# Fitting a minibinder to the helices of EspC

A tyrosine, flanked by aspartates and small alanines, stood midway along the helical site used here on excreted virulence factor EspC (type VII ESX diderm) from Micromonospora. The binder was a 71-residue miniprotein.

Target sequence, possibly one domain of the protein: MSTDSSWGDYLSTDTSLPDVGVAAYDPVTVDAATVEPVLPEPVLDVVETEVAGAVADQDWSDWHAASGDQWADSAQDWVDYANENLAAGNYEVADSAFAHAANHADIADGNYDVSLDYSTQAATHLDTAVAEVAPYDTYGAGTSFDLAE

Starting binder: LKFNIAADLADDPGDDSISGRRRRNARRAASAYKSAFRRKQMIEAVKARIKDILYNRLGEPLAERFGDALA

The two are predicted to dock like this:
Amino acid sequence: MSTDSSWGDYLSTDTSLPDVGVAAYDPVTVDAATVEPVLPEPVLDVVETEVAGAVADQDWSDWHAASGDQWADSAQDWVDYANENLAAGNYEVADSAFAHAANHADIADGNYDVSLDYSTQAATHLDTAVAEVAPYDTYGAGTSFDLAE
Amino acid sequence: LKFNIAADLADDPGDDSISGRRRRNARRAASAYKSAFRRKQMIEAVKARIKDILYNRLGEPLAERFGDALA
């Protein structure tokens, strides 16, 4: 499941732009300054593809990070068990428990490595999308390319 | 705190082979956990960058359009 709490915060900050209820609507182009930029269809297709790839990569990153968390917690449990047995004089058990802890920590590290790779790939997808829209950046100018359909 | 993996322990003079192996295994565990923790911090930094790109670099109209349109 995507982590959309940041998305919700982002979206909620700008939804108040209409200053009056839509029911008081007039047909004048009173919202011309709110006309969304229009990008050529091939550019929009690329952006859509890159964003979809980034979302998918983030999902895989989150999955591996959660797996890494579970293995790290397990490694911590093995350390606790090792320390308990060390205090009790059970040195062979403590040794075995530390070996398990090391193995589980290695697995956690591997999962985080894959998670980091997916997050980095997602960021690259978004960098590509930004580069594709840069030549058509009209969000500050209010220019529309409605004919780009 | 960050983790409870034991650091180097004093030798147990009565069990040199077990004590040595135990200390090496504890050190392996600590090293692996430290590496894992560093990677986790890097993941969080990249996630923050992703939010910044999406919110501040792609622009509201595109983020709004594609935030709803795709999985």

All structures and binding effects described here were predicted by computer, and none was measured in a laboratory.

The binder's long first helix ran from the target's Y91 and F98, past that tyrosine, Y112, to L126 and V130. Its second helix lay near target V51. Each mutant made several replacements in the best design so far and was compared with it, so an outcome belonged to the whole set.

## 1. N4M, I50L, P61A, G67S

Binder I50 lay against target Q58, A123 and L126, and N4 grazed target Q76, V79 and N83. P61 and G67, in the second helix, had no steady partners.

Predicted affinity was lower. L50 kept its neighbors and added target A122, and A61 grazed target L39, but the binder's I5 left target V79. These small shifts did not clearly explain the decline.

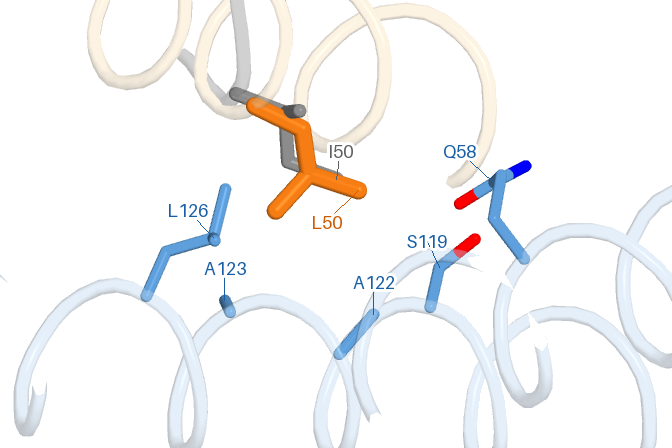
I50L beside target Q58, A122, A123 and L126, with the old side chain gray, the new one orange and target residues blue. Throughout, dashed lines are the polar contacts of just the one model drawn; the text goes by what most predictions agree on, which may be fewer bonds.

## 2. R39H, I43L, L58M, E60K

Binder R39 formed salt bridges with target D109 and D113, and I43 rested on target Y112, S115 and L116. Loop residue L58 met target A129 and V130, while E60 had no steady contact.

Predicted affinity hardly moved. H39 traded the salt bridges for a hydrogen bond to target D109, L43 kept only S115, and M58 only V130. A new contact between binder L70 and target L126 may have offset these losses.

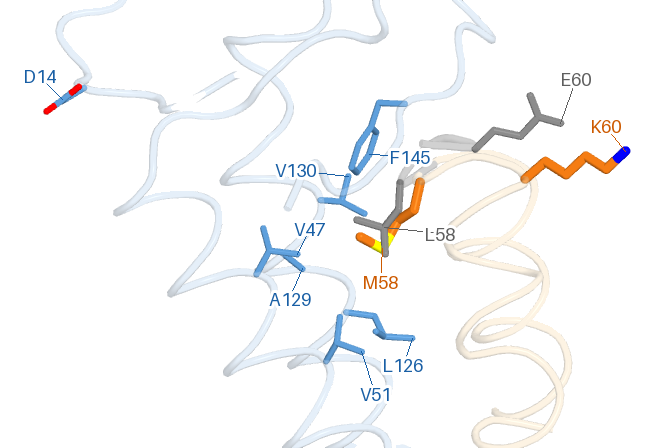
L58M and E60K, with target V47, V51, A129 and V130.

## 3. A26E, A36R, Y55H, P61V

Binder A26 touched target F98, and A36 sat against target D109 and Y112, its backbone hydrogen-bonded to D109. Y55 and P61 made no lasting contact.

The mutant had much lower predicted affinity and could not be placed reliably. Arginine may have crowded the snug position 36, and glutamate would have put a charge beside an aromatic face.

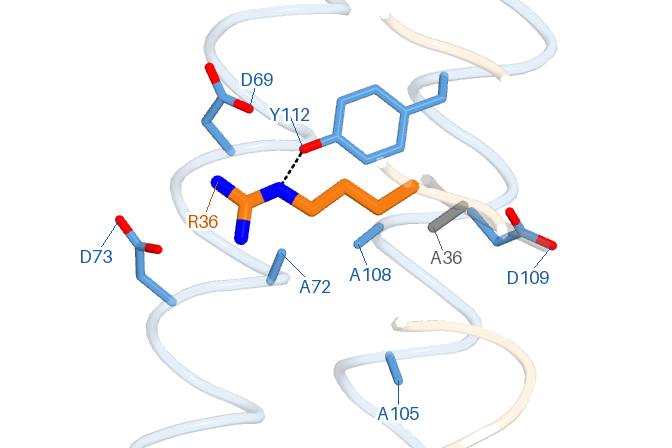
A36R among target A105, A108, D109 and Y112.

## 4. K40F, R49Y, L54F, L70A

Binder K40 paired with target D69 and leaned on Y112, while R49 paired with target D127. L54 had no steady partner, and L70 brushed target V51.

Predicted affinity fell steeply, and the binder shifted. F40 kept target Y112, Y49 hydrogen-bonded to D127, and F54 reached L11, V51 and L126, but A70 lost touch. The added aromatic packing apparently could not make up for the lost salt bridges.

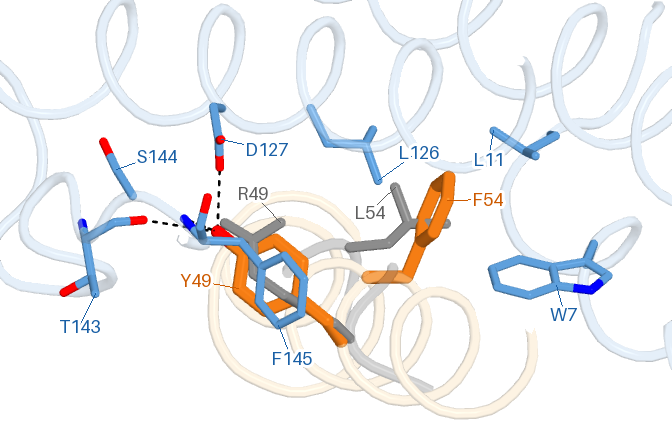
R49Y and L54F near target L11, L126 and D127.

## 5. N25I, A36L, Y55L, F66K

Binder N25 hydrogen-bonded to target D95 and lay over F98 and A99. A36 adjoined target D109 and Y112, F66 covered target V51, and Y55 had no regular partner.

The result was far lower predicted affinity, with a displaced binder. I25 and L36 lacked the earlier hydrogen bonds, although L36 added target A105 and A108, and K66 left V51. Binder I18 also slipped off target Y91, suggesting that the long helix had been unseated.

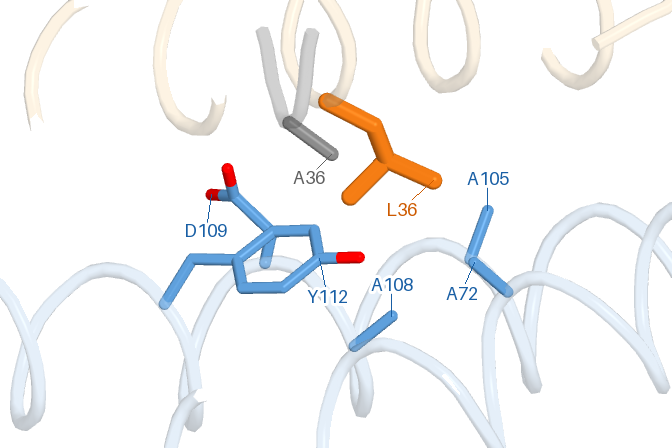
A36L against target A105, A108, D109 and Y112.

## 6. R28S, K40E, I53E, E64D

Binder R28 lay on target A102 and hydrogen-bonded to N103, K40 bridged to target D69, and I53 touched target L126. E64 had no steady contact.

No dependable complex emerged, and predicted affinity was much lower. Repulsion was a plausible cause, since E40 would have faced target D69, and E53 a leucine next to target D127.

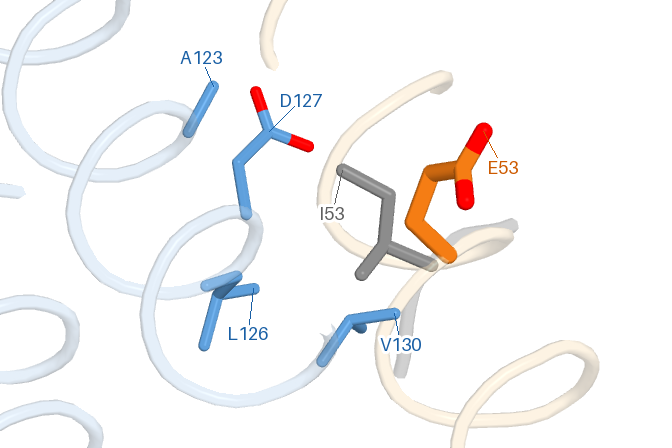
I53E laid onto the earlier design's pose, near target L126, D127 and V130.

## 7. A36D, R39K, L58N, L70I

Binder A36 and R39 both met target D109 and Y112, with R39 also bridging to D113. L58 rested on target A129 and V130, and L70 skimmed V51.

This set lowered predicted affinity sharply and left the binding position uncertain. Lysine preserved the positive charge, so likelier causes were an aspartate beside target D109 and a polar asparagine on a nonpolar patch.

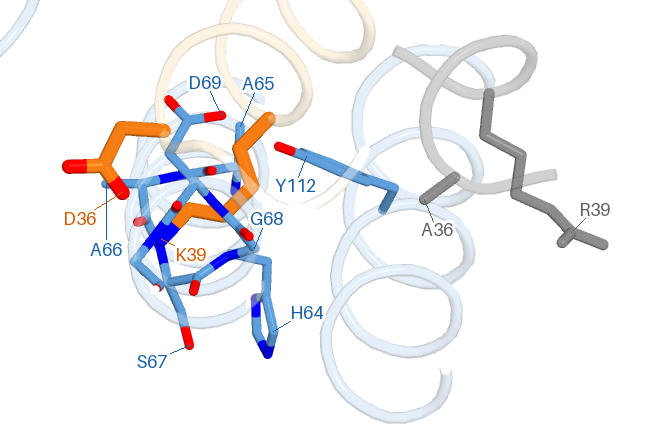
R39K and A36D laid onto the earlier design's pose, with target D69 and Y112.

## 8. N4D, A32M, L54M, F66L

Binder A32 sat against target A105 and D106, and F66 against V51. N4 lightly touched target Q76, V79 and N83, while L54 had no steady contact.

Predicted affinity was far lower. M32 and L66 kept their partners, M54 reached target L126, and D4 lost contact. The binder moved, perhaps because methionine needed more room than position 32 offered.

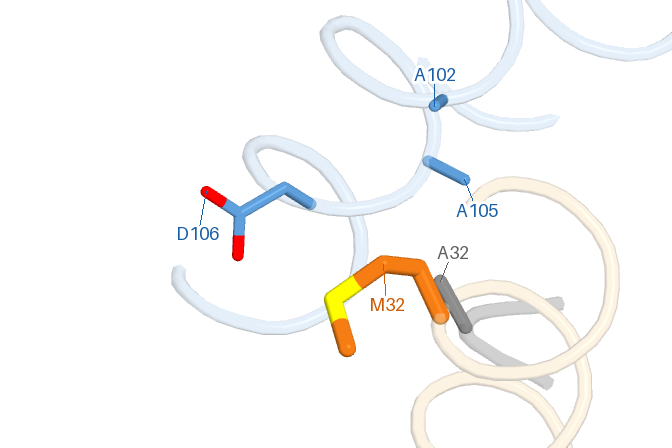
A32M beside target A102, A105 and D106.

## 9. D12N, A32G, R39K, A63E

Binder A32 faced target A105 and D106, and R39 bridged to target D109 and D113. Neither D12 nor A63 had a steady partner.

Predicted affinity stayed about level. Although the binder shifted, K39 kept both salt bridges, G32 still grazed the target, and N12 reached target Y91. Lysine thus seemed an adequate substitute at 39, making it an unlikely cause of mutant 7's decline.

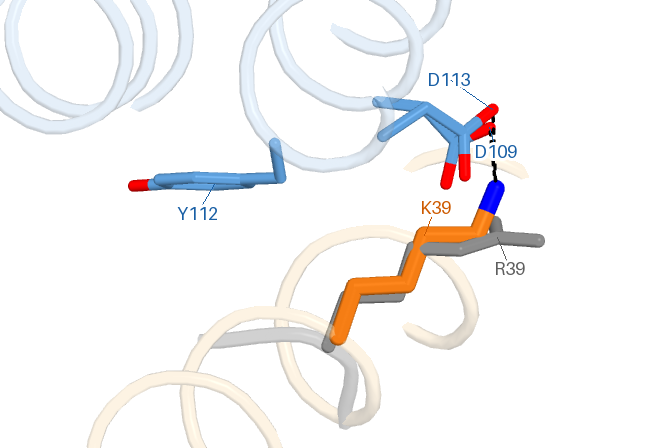
R39K with target D109, Y112 and D113.

## 10. R21N, R28V, P61N, F66I

Binder R21 formed a salt bridge with target D95, R28 met target A102 and N103, and F66 covered target V51. P61 had no lasting contact.

A large drop in predicted affinity followed. N21 only grazed target D95, and V28 kept A102 but could not hydrogen-bond to N103. I66 stayed on V51. Removing two arginines probably weakened the attraction to this acidic surface.

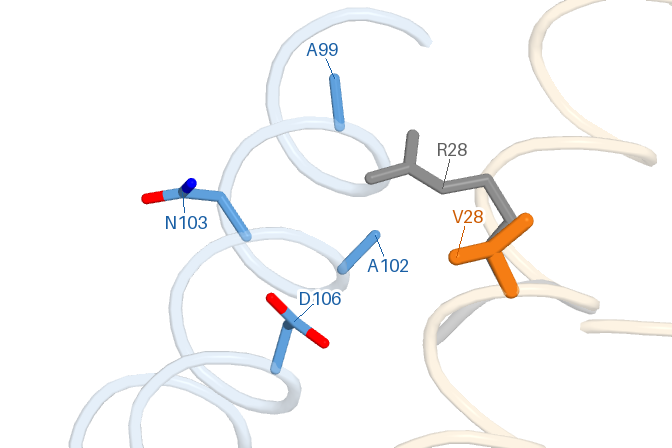
R28V near target A102, N103 and D106.

## 11. D12Q, A36S, Y55K, L70Y

Binder A36 lay against target D109 and Y112, and L70 brushed V51. D12 and Y55 had no steady partners.

Predicted affinity came out much lower. S36 kept the backbone hydrogen bond and target Y112, and Y70 settled on V51. Farther along, binder N25 lost its bond to target D95, and A32 left D106. Even serine may have disturbed the close fit, though the contacts did not single out a cause.

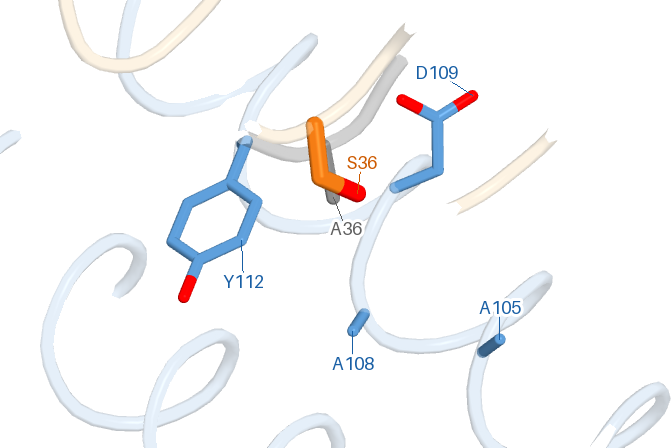
A36S with target A105, A108, D109 and Y112.

## 12. N4L, N25Y, M42I, Y55W

Binder N25 hydrogen-bonded to target D95 beside F98 and A99, and M42 rested on target L116. N4 grazed the target around Q76, while Y55 had no steady contact.

The mutant's predicted affinity was far lower, and its placement was unreliable. A tyrosine ring at 25 probably could not reproduce asparagine's short-range hydrogen bond.

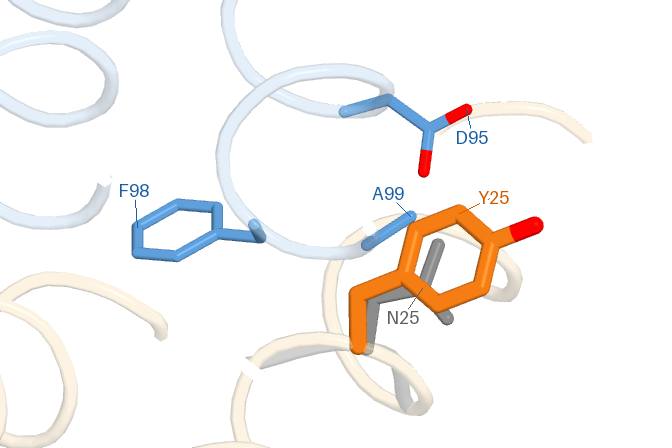
N25Y laid onto the earlier design's pose, beside target D95, F98 and A99.

## 13. N25K, A32L, K40Q, E64R

Binder N25 bonded to target D95, A32 adjoined target A105 and D106, and K40 paired with target D69. E64 had no regular partner.

Predicted affinity dropped a long way, with no trustworthy complex. Lysine's charge suited target D95, but its length may not have. Leucine also added bulk at 32, and glutamine removed the charge at 40.

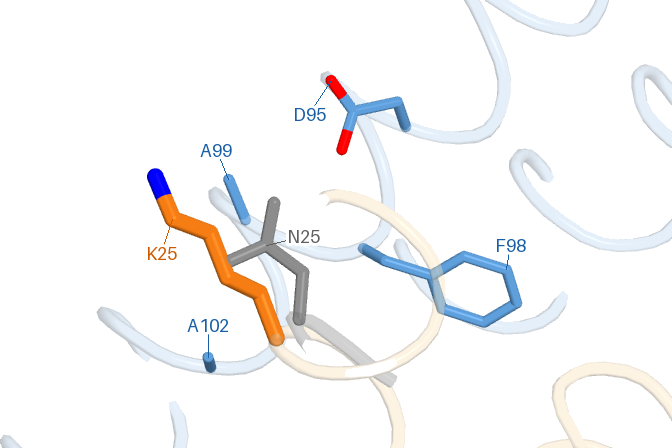
N25K laid onto the earlier design's pose, near target D95, F98, A99 and A102.

## 14. R22I, E44A, N56D, G59P

Binder R22 lay against target L86, D95 and F98, with a backbone hydrogen bond to D95. E44, N56 and loop residue G59 had no steady contacts.

Predicted affinity was higher, and this mutant became the best design so far, carrying all four replacements forward. I22 lacked the hydrogen bond but kept those neighbors and added target Y91. P59 met target Y139, D56 grazed D146, and binder R21 gained a salt bridge to target E92. A nonpolar side chain probably suited the leucine and aromatic rings around position 22, and proline may have stiffened the loop.

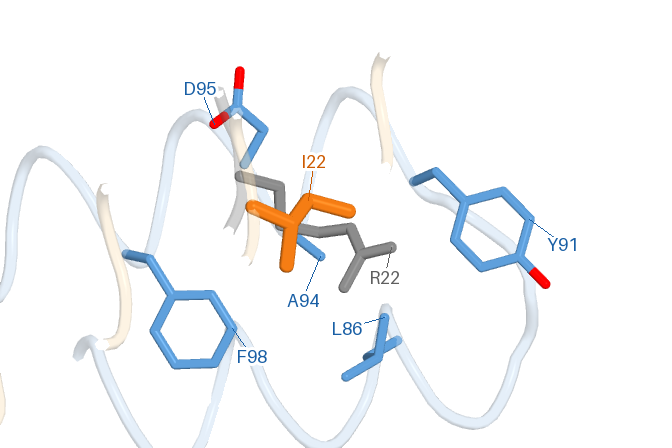
R22I among target L86, Y91, A94, D95 and F98.

## 15. L1Q, F3L, I22M, D56N

Binder L1 grazed target Q76, while F3 bonded to Q76 through its backbone and touched V79. I22 sat among target L86, Y91, D95 and F98, and D56 skimmed D146.

Predicted affinity was essentially unchanged, so mutant 14 remained the best design so far. M22 exchanged target Y91 for A94 and regained the backbone bond to D95. L3 stayed on target Q76 and V79, and N56 bonded to T143 through the backbone. Either nonpolar residue appeared to serve at 22.

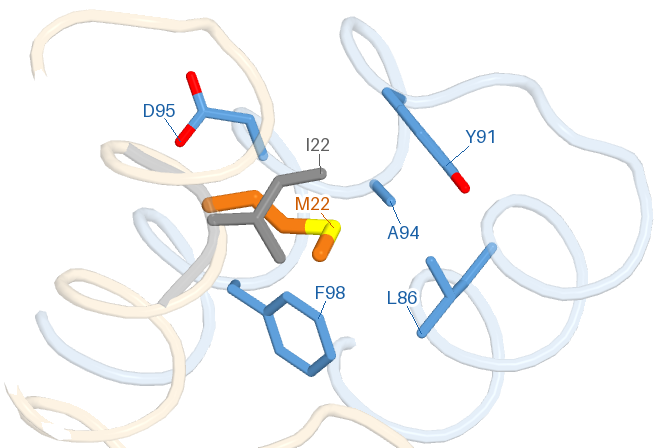
I22M among target L86, Y91, A94, D95 and F98.

## 16. I22K, A32R, R49F, I50F

Binder I22 occupied the patch around target F98, A32 faced target A105 and D106, and R49 paired with D127. I50 lay against target Q58, A122, A123 and L126.

Much lower predicted affinity came with an unresolved binding position. The set returned a charge to 22, removed the one at 49, and enlarged 32 and 50, any of which could have contributed.

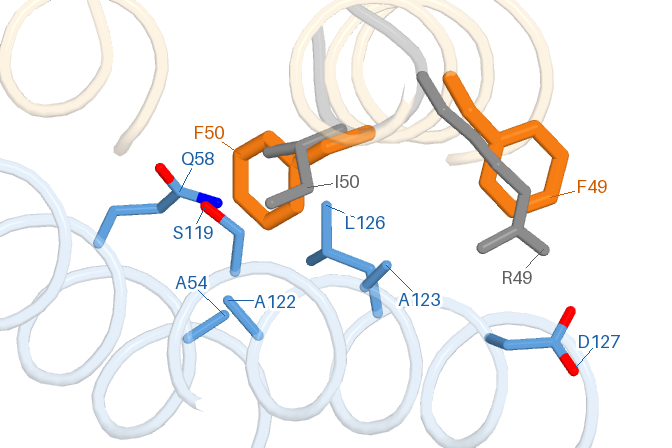
I50F and R49F with target Q58, A123, L126 and D127.

## 17. F37M, R57Q, L62I, F66Y

Binder F37 had no steady contact, and R57 rested on target V130. In the second helix, L62 grazed target V47, E48 and V51, while F66 covered V51 and V55.

This mutant had higher predicted affinity, and its replacements were kept. M37 reached target Y112, Q57 retained V130, and I62 settled against V47 and V51. Y66 stayed on target V51 and hydrogen-bonded to E48. Its hydroxyl and the firmer packing were plausible contributors, though neither was tested alone.

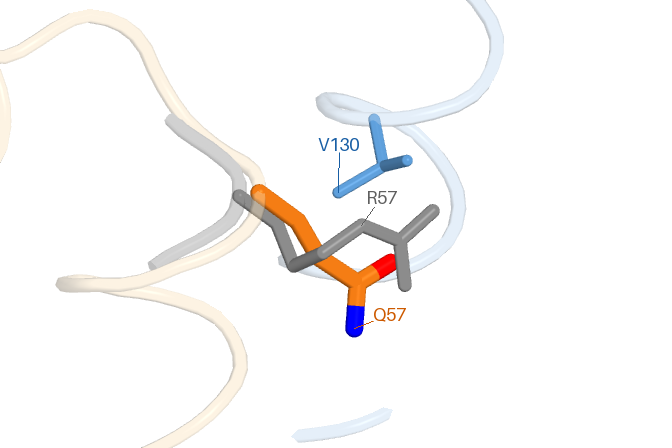
R57Q beside target V130.

## The resulting design

Mutant 17 was the best overall, with higher predicted affinity than the start and a confidently modelled interface. It carried R22I, F37M, E44A, N56D, R57Q, G59P, L62I and F66Y.

Final binder: LKFNIAADLADDPGDDSISGRIRRNARRAASAYKSAMRRKQMIAAVKARIKDILYDQLPEPIAERYGDALA

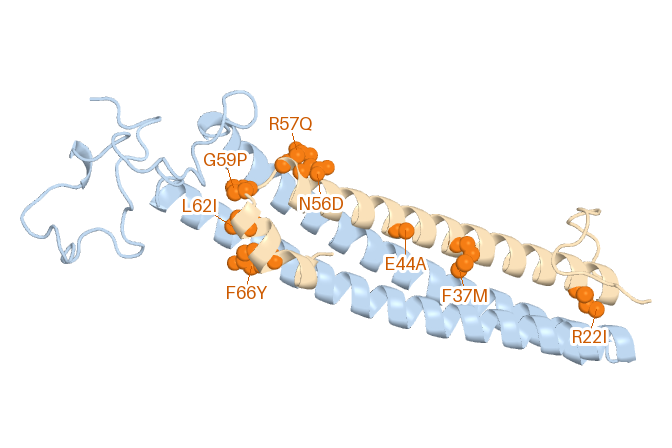
The whole final complex, with the target pale blue, the binder pale orange and side chains that differ from the start as orange spheres.

## What this target wanted from a binder

The predictions favored a long helix with small residues where it passed closest to the target: alanine at binder positions 26 and 36, and alanine or glycine at 32. They also favored N25 against target D95. Positive side chains at binder 21, 28, 39, 40, 47 and 49 matched the target's aspartates, although mutants with lysine or histidine at 39 could hold their predicted affinity.

Nonpolar contacts completed the modelled interface. Isoleucine or methionine at binder 22 suited the patch around target F98, while binder I43, I50 and I53 covered the stretch from target Y112 to L126. In the second helix, the predictions favored I62 and an aromatic residue at 66 over target V51, with tyrosine also reaching target E48.

They argued against bulk at binder 32 and 36, acids facing target aspartates, and loss of N25 or the charges at 28, 40 and 49. Every mutant that altered binder Y55 also fared poorly, although that residue had no steady target contact. Because replacements always came in groups, these preferences remained inferences from recurring patterns.